Working through a nanobody interface against the flagellar protein FliS

The starting design is a 114-residue nanobody (VHH) modelled against a mostly helical face of FliS from Cellvibrionaceae. All structures and binding changes here are computational predictions, and none is an experimental observation.

Target: MGVQQTQAAVSMAKAGDDISPHQVISLLLEGALERIHQAKRSLENSDQENFDLLVLKTIGILNGLRASLNFEQGGEIATNLDALYDYVAAQLQTAPDEDKLVEASALLSQVKSGWDGIAPSAN

Starting nanobody: QVQLVESGGGLVQAGGSLRLSCAASGSSLNPFMMGWYRQAPGKQRELVAAITSEGRTNYADSVKGRFTLSRDNAKNTVYLQMNSLKPEDTAVYYCNVEGIYEYWGQGTQVTVSS

Modelled complex:
């Protein structure tokens, strides 16, 4: 997966408050990963209410990431990312399962690593 | 940049009803989740109800069947209808809006007298 292709596959969200479109996607990916981490801890602590809330929050972030995709310029990469986000959301909606949380975290971490490897130009 | 306008708190007799509303403005991104938390004196802040932009809800067990959360996406506004109120519902209720960043309202007092 080339760095330029990854950037072309994701629509740049319009930045507000001095954050770049690149940073918006990075923050969304980081936010999703943090909520999955917290969901794992909630599952370990048998805190079902907090677990359910964190899953809902994560799905909301994934929907935002899907909404940011540029299918016209991103082609197959945008389609693959959309399918990945959809898959992660579907896995999180099933019964609580630590293995599914670990998989979701691994998949989104790989996306974030690729995205963060695109250095934004010195502004 | 995001502003939250809360309304609807107050004093009510047990068994009564209140309706809270919270309007979010100033963001160019649609919030992923909106809802309400509450904090009673000496207790930790706890979830009351949350709703996604797609309308999926999550309620605390203590309020299920009594509270109903709804959302108007065009106005970025959530409404919490609180029925069959109990003294245990007495707390400061905080609007919560989550998108790229998380925002909290200043809180509105709900007091349920017996």
């Amino acid at each position: 997966m080339g760095v330029q292709q990854t950037q072309a596959a994701v629509s740049m969200a319009k930045a507000g408050d001095d954050i770049s479109p690149h940073q918006v996607i990075s923050l969304l990916l980081e936010g999703a990963l943090e909520r999955i981490h917290q969901a794992k801890r909630s599952l370990e602590n048998s805190d079902q209410e907090n677990f359910d809330l964190l899953v809902l929050k994560t799905i909301g972030i994934l929907n935002g990431l899907r909404a940011s995709l540029n299918f016209e310029q991103g082609g197959e990469i945008a389609t693959n990312l959309d399918a990945l986000y959809d898959y992660v959301a579907a896995q999180l909606q099933t019964a609580p399962d630590e293995d599914k949380l670990v998989e979701a975290s691994a998949l989104l971490s790989q996306v974030k690593s690729g995205w963060d490897g695109i250095a934004p130009s010195a502004n | 940049q995001v502003q939250l306008v809360e309304s609807g708190g107050g004093l009510v007799q047990a068994g009564g009803s209140l309706r809270l509303s919270c309007a979010a403005s100033g963001s160019s991104l649609n919030p992923f989740m909106m809802g309400w938390y509450r904090q009673a004196p000496g207790k930790q802040r706890e979830l009351v109800a949350a709703i996604t932009s797609e309308g999926r809800t999550n309620y605390a067990d203590s309020v299920k069947g009594r509270f109903t959360l709804s959302r108007d996406n065009a106005k970025n506004t959530v409404y919490l209808q609180m029925n069959s109120l109990k003294p245990e519902d007495t707390a400061v209720y905080y609007c919560n809006v989550e998108g790229i960043y998380e925002y909290w309202g200043q809180g509105t007092q709900v007091t349920v007298s017996s």

Numbering runs sequentially along each chain, with no antibody scheme. In CDR1, F32 lies against target L28, G60, I61 and G64, and M33 against target L56 and K57. In CDR2, T52, R56 and N58 gather around target L56, while E54 hydrogen-bonds to target N63. In CDR3, E98 forms salt bridges with target R35 and K57, I100 touches target V24 and L27, and Y101 meets target I19. From the framework, L47 rests on target L53, and D61 makes a backbone hydrogen bond to target E49 despite their like charges.

Changes always refer to the nanobody. Each design is made from and compared with the best one so far, which I call the template.

S28T is predicted to perform on par with the template. Neither serine nor threonine makes a lasting target contact from this CDR1 position, so the extra methyl seems to have nothing to work with. The template keeps S28.

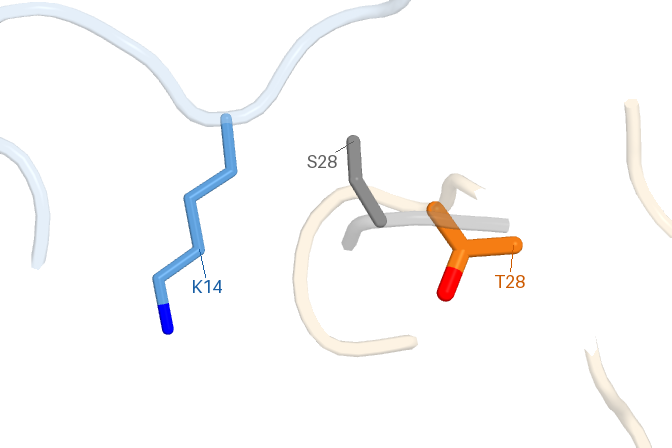
S28T near target K14, with the old side chain in gray, the new one in orange and target residues in blue. Each close-up shows one of several predicted models, with close polar atoms joined by dashes; the text counts only contacts that most of the models share.

E54R/N58A/I100V is expected to engage the target far less strongly than the template, and is dropped. No reliable pose emerges, so we only know the old contacts. The changes reverse the charge of the group bonded to target N63, trim a side chain touching target L56, and shorten another on target V24 and L27. Their effects cannot be separated.

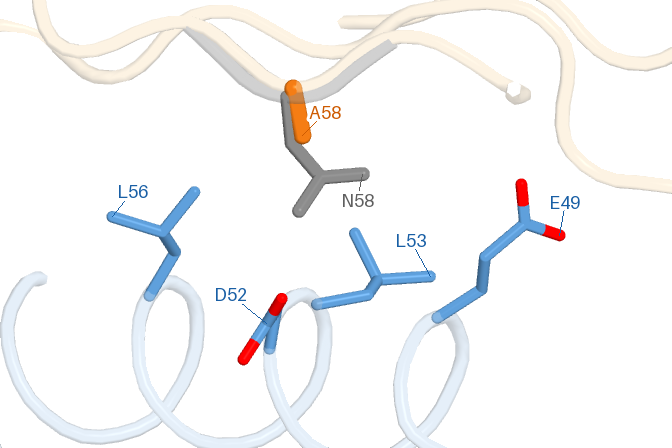
N58A placed on the template's pose, with target E49, D52, L53 and L56.

S28A/E54Q/Y59S is predicted to lower affinity and is not kept. Q54 preserves the hydrogen bond to target N63 and also leans against it, position 28 still has no partner, and S59 gives up only a faint touch on target E49. The pose moves, but these contacts do not explain the decline.

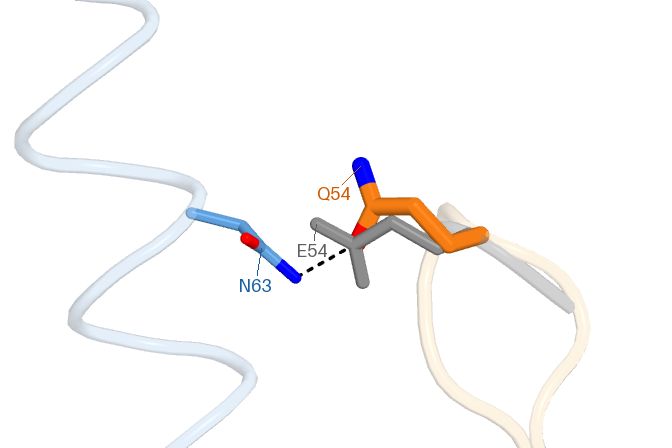
E54Q beside target N63, with the earlier nanobody superimposed on the new pose.

E98L, set against the template, is a much weaker binder in the model, with no dependable pose. Glutamate here in CDR3 pairs with the positive charges of target R35 and K57. Leucine can neither balance those charges nor accept hydrogen bonds, which is the likely reason. E98 stays.

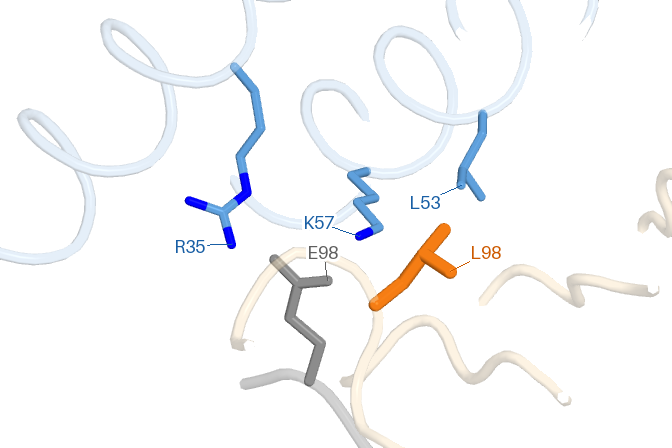
E98L placed on the template's pose, with target R35, L53 and K57.

F32G/Y59L/Y101V is predicted to perform far worse than the template and is discarded. Its placement on the target is uncertain. Glycine removes the ring covering target L28, G60, I61 and G64, valine shortens the side chain reaching target I19, and Y59 only grazed target E49. Lost nonpolar contact is a plausible cause, though no single change can be blamed.

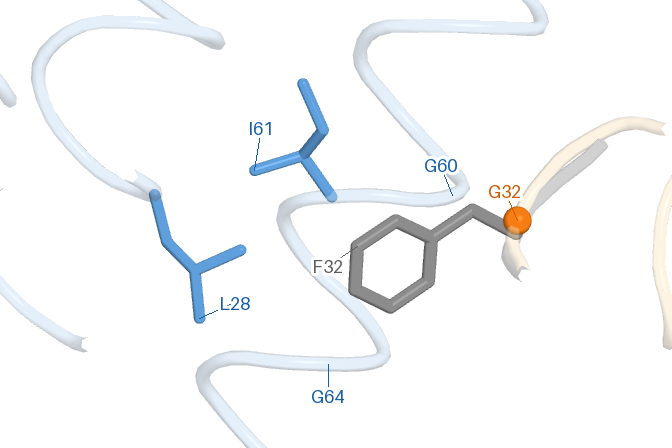
F32G placed on the template's pose, with target L28, G60, I61 and G64.

T52I is expected to engage the target much more strongly and becomes the template. Threonine at this CDR2 position touches target L56, whereas isoleucine reaches both L56 and I59 as the pose adjusts. Both residues are beta-branched, but isoleucine replaces the hydroxyl with an ethyl group. That probably suits these aliphatic neighbours, covering more of them without burying a polar group.

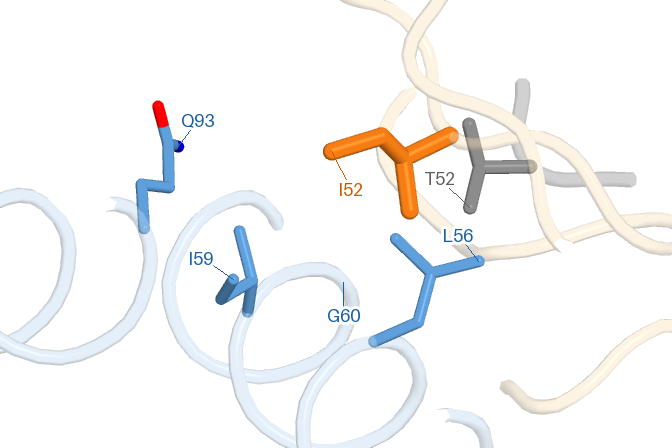
T52I with target L56, I59, G60 and Q93.

F32P/M33V/N58L/I100V is predicted to enhance affinity, and all four changes are carried forward. P32 sits on target G60 and I61, where phenylalanine in the shifted template touched L28, I61 and G64. V33 keeps target K57 but lets go of L53 and L56. L58 adds target L53 to the contact with D52, and V100 holds target V24, L27 and L28 just as isoleucine did.

The pose shifts again, bringing nanobody I52 onto target G60 and ending the close approach of nanobody D61 to target E49. Smaller side chains may let the surfaces settle together with less repulsion, but the credit belongs to the set.

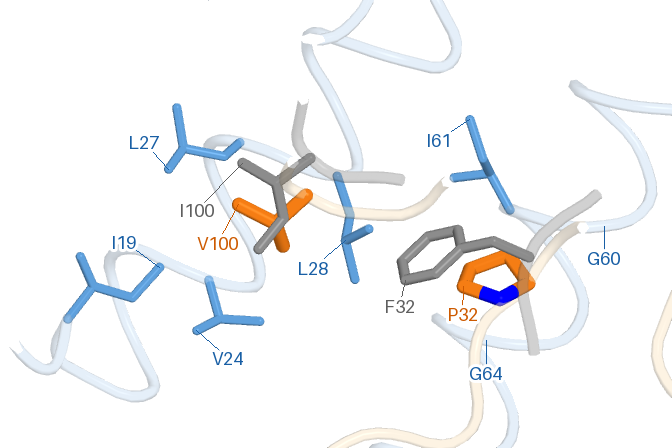
I100V and F32P with target I19, V24, L27, L28, G60, I61 and G64.

P32Y/I51Y/E102D is modelled as a far weaker binder than the template and is set aside. No trustworthy pose is found. P32 was against target G60 and I61, while I51 and E102 only brushed target L56 and Q5, respectively. The tyrosines may crowd the new fit or disturb the nanobody itself, but that is a guess.

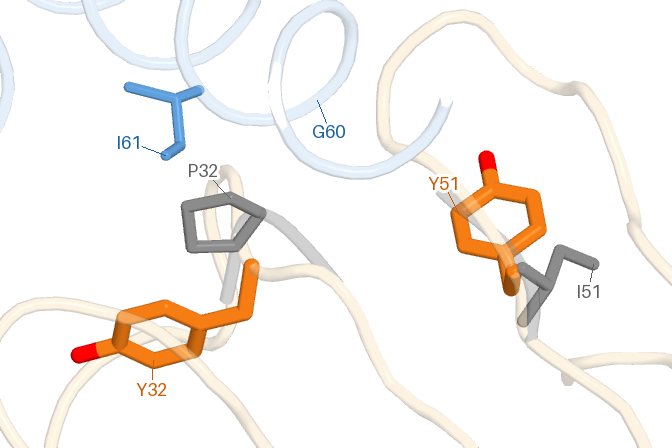
P32Y and I51Y placed on the template's pose, with target G60 and I61.

I52Y/E98W/V100W/Y101V performs far worse in the prediction, so the template stands. Here too the complex is unresolved. Large rings replace the compact side chains on the target's L56/I59/G60 and V24/L27/L28 patches, the acid facing target R35 and K57 disappears, and the residue on target I19 shrinks. Crowding and unpaired charge could both contribute.

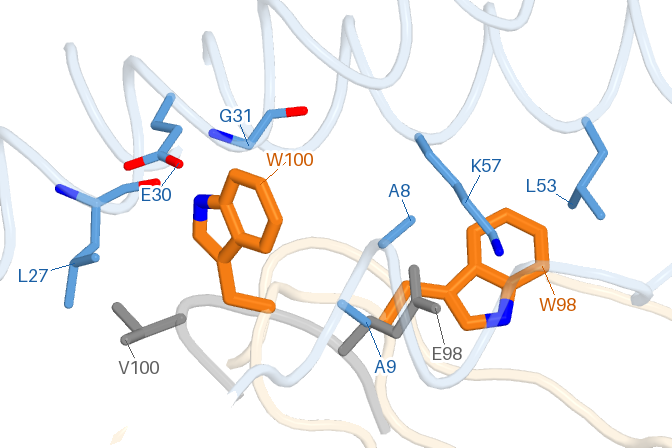
E98W and V100W placed on the template's pose, with nearby target residues including L27, E30, G31, L53 and K57.

E98L, now on the updated template, is expected to engage the target far less strongly and is not kept. This time there is a pose, but a shifted one. L98 leaves target R35 and K57 to touch L56 and make a backbone hydrogen bond to N63. Nanobody R56 gains a hydrogen bond to the backbone of target Q93, while I52 loses target I59 and V100 loses target L28. The salt bridges appear to hold the whole nanobody in register.

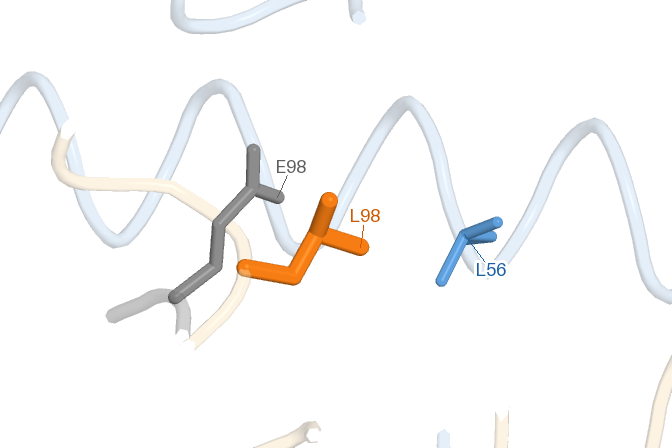
E98L beside target L56, with the earlier nanobody superimposed on the new pose.

E54N/R56I/G99I is predicted to raise affinity and becomes the template. N54 gives up the hydrogen bond to target N63 and only skims N63 and Q93. I56 keeps arginine's contacts with target L56 and Q93, without the charge. I99 rests on target A15, where glycine only grazed target L28.

Nanobody S27 and V100 also pick up target A15, and S28 forms a backbone-to-backbone hydrogen bond with target K14. Recruiting this target loop may be the benefit, although none of the changes is tested alone.

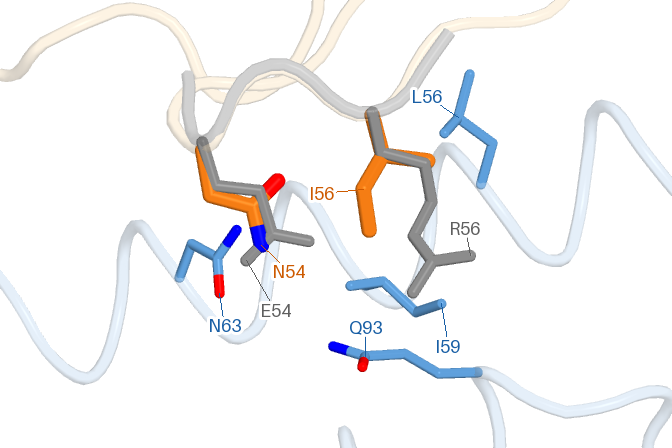
R56I and E54N with target L56, I59, N63 and Q93.

L58N, set against the template, is an equivalent binder in the model. Leucine's contact with target D52 and L53 gives way to light touches on E49, D52, L53 and L56. This mixed acidic and nonpolar patch seems to accept either residue, so leucine is not essential in this setting. The template keeps L58.

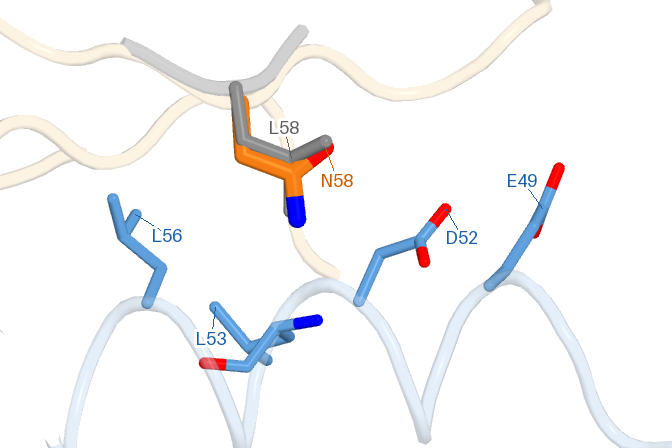
L58N with target E49, D52, L53 and L56.

S28R/N54L/Y101E is predicted to perform far worse than the template and is dropped. L54 settles against target N63, but R28 loses serine's hydrogen bonds to the target K14 backbone, and E101 abandons target I19 and L27. Nanobody S27 and I99 also come off target A15. A carboxylate is a poor substitute for a ring on nonpolar residues, and releasing the loop probably adds to the cost.

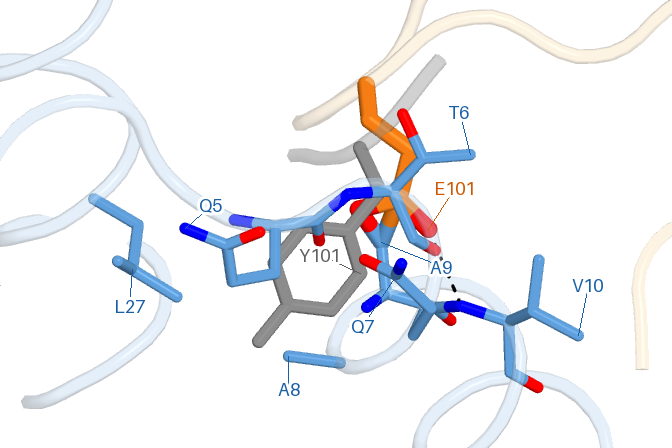
Y101E with target Q5 through V10 and L27.

G26P/N54I/Y101L is expected to engage the target less strongly, leaving the template unchanged. I54 contacts target N63, but L101 no longer holds target I19 and L27. P26 loses glycine's slight contact with target A15 and G16, while its neighbours S27 and S28 let go of target A15 and K14. Proline may restrict the CDR1 backbone, though the lost tyrosine could matter as much.

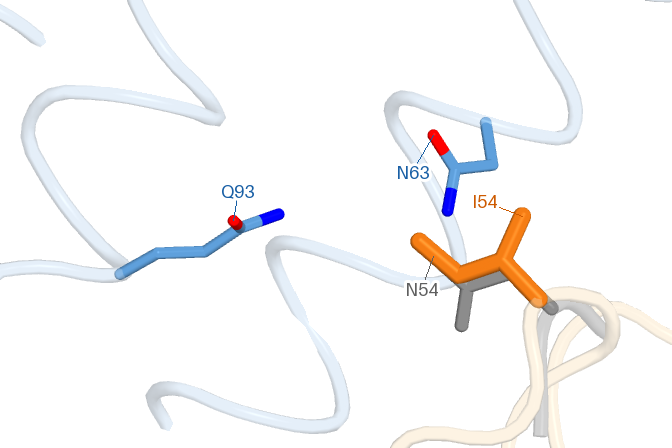
N54I with target N63 and Q93.

S28T/P32F/I52T/E98D is predicted to lower affinity sharply and is not adopted. D98 retains the salt bridges to target R35 and K57, and nanobody E102 adds one to K57. F32 spreads over target L28, G60, I61 and G64, but T52 keeps only target L56, losing I59 and G60. T28 still hydrogen-bonds to target K14, though no longer backbone to backbone, and S27, I99 and V100 all leave target A15. Undoing T52I is a reasonable suspect, without being isolated here. Extra contacts in one place do not guarantee a better interface.

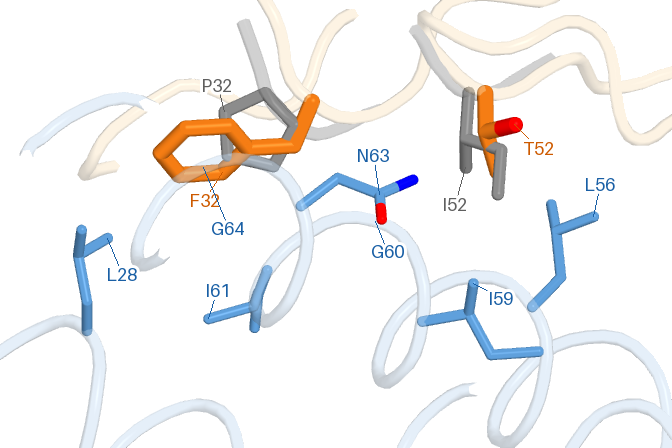
P32F and I52T with target L28, L56, I59, G60, I61, N63 and G64.

S27T is modelled as an equivalent binder to the template. Threonine keeps the hydroxyl, and the hydrogen bond to the target K14 backbone and the contact with A15 both persist. Nanobody I56 slips off target Q93 at no evident cost. The template keeps S27.

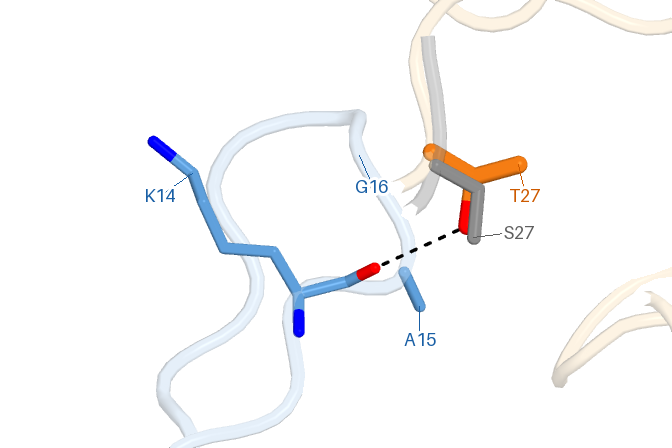
S27T with target K14, A15 and G16.

G26S/I99L/V100I/Y103G is predicted to perform far worse than the template and is discarded. L99 leaves target A15 and only grazes L28, while I100 keeps target V24 and L27 but loses A15 and L28. S26 and G103 give up light contacts with the target's A15 to D17 stretch, and S27 and S28 lose target A15 and K14. Even conservative-looking changes, made together, seem able to release this loop.

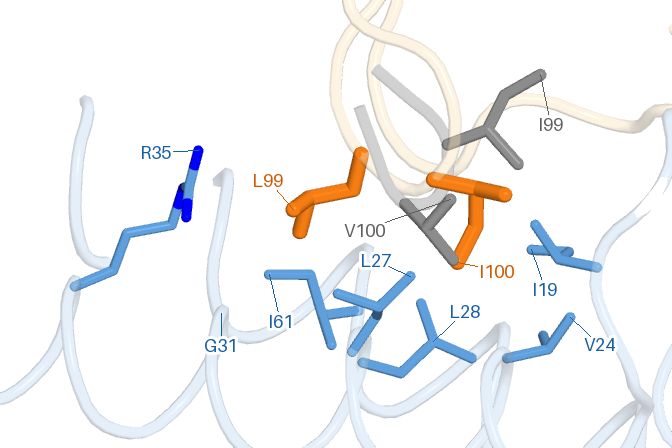
V100I and I99L with target I19, V24, L27, L28, G31, R35 and I61.

The best design overall is therefore F32P/M33V/T52I/E54N/R56I/N58L/G99I/I100V. It has a confidently modelled interface and is predicted to bind far better than the start.

Final nanobody: QVQLVESGGGLVQAGGSLRLSCAASGSSLNPPVMGWYRQAPGKQRELVAAIISNGITLYADSVKGRFTLSRDNAKNTVYLQMNSLKPEDTAVYYCNVEIVYEYWGQGTQVTVSS

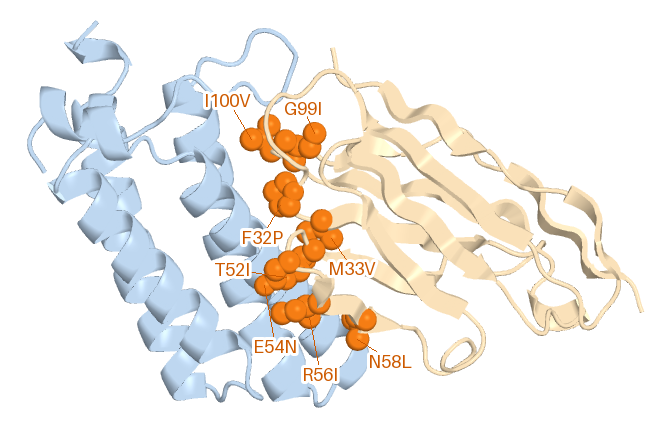
The final complex, with FliS in pale blue, the nanobody in pale orange and side chains that differ from the start as orange spheres.

The predictions most clearly favor glutamate at nanobody position 98, facing target R35 and K57, and isoleucine at 52, against target L56, I59 and G60. Both are supported by single changes. With evidence only from combined changes, they also favor compact nonpolar residues at 32, 33, 56 and 100, and tyrosine at 101 over target I19 and L27.

The favored design also holds the target's K14/A15 loop, through hydrogen bonds from nanobody S27, S28 and L29 and nonpolar contact from I99 and V100. Position 27 accepts serine or threonine, 58 accepts leucine or asparagine, and a hydrogen bond from 54 to target N63 appears dispensable. The predictions argue against removing the charge at 98, and against combinations that crowd the interface with large rings, replace Y101 or pull CDR1 and CDR3 away from that loop.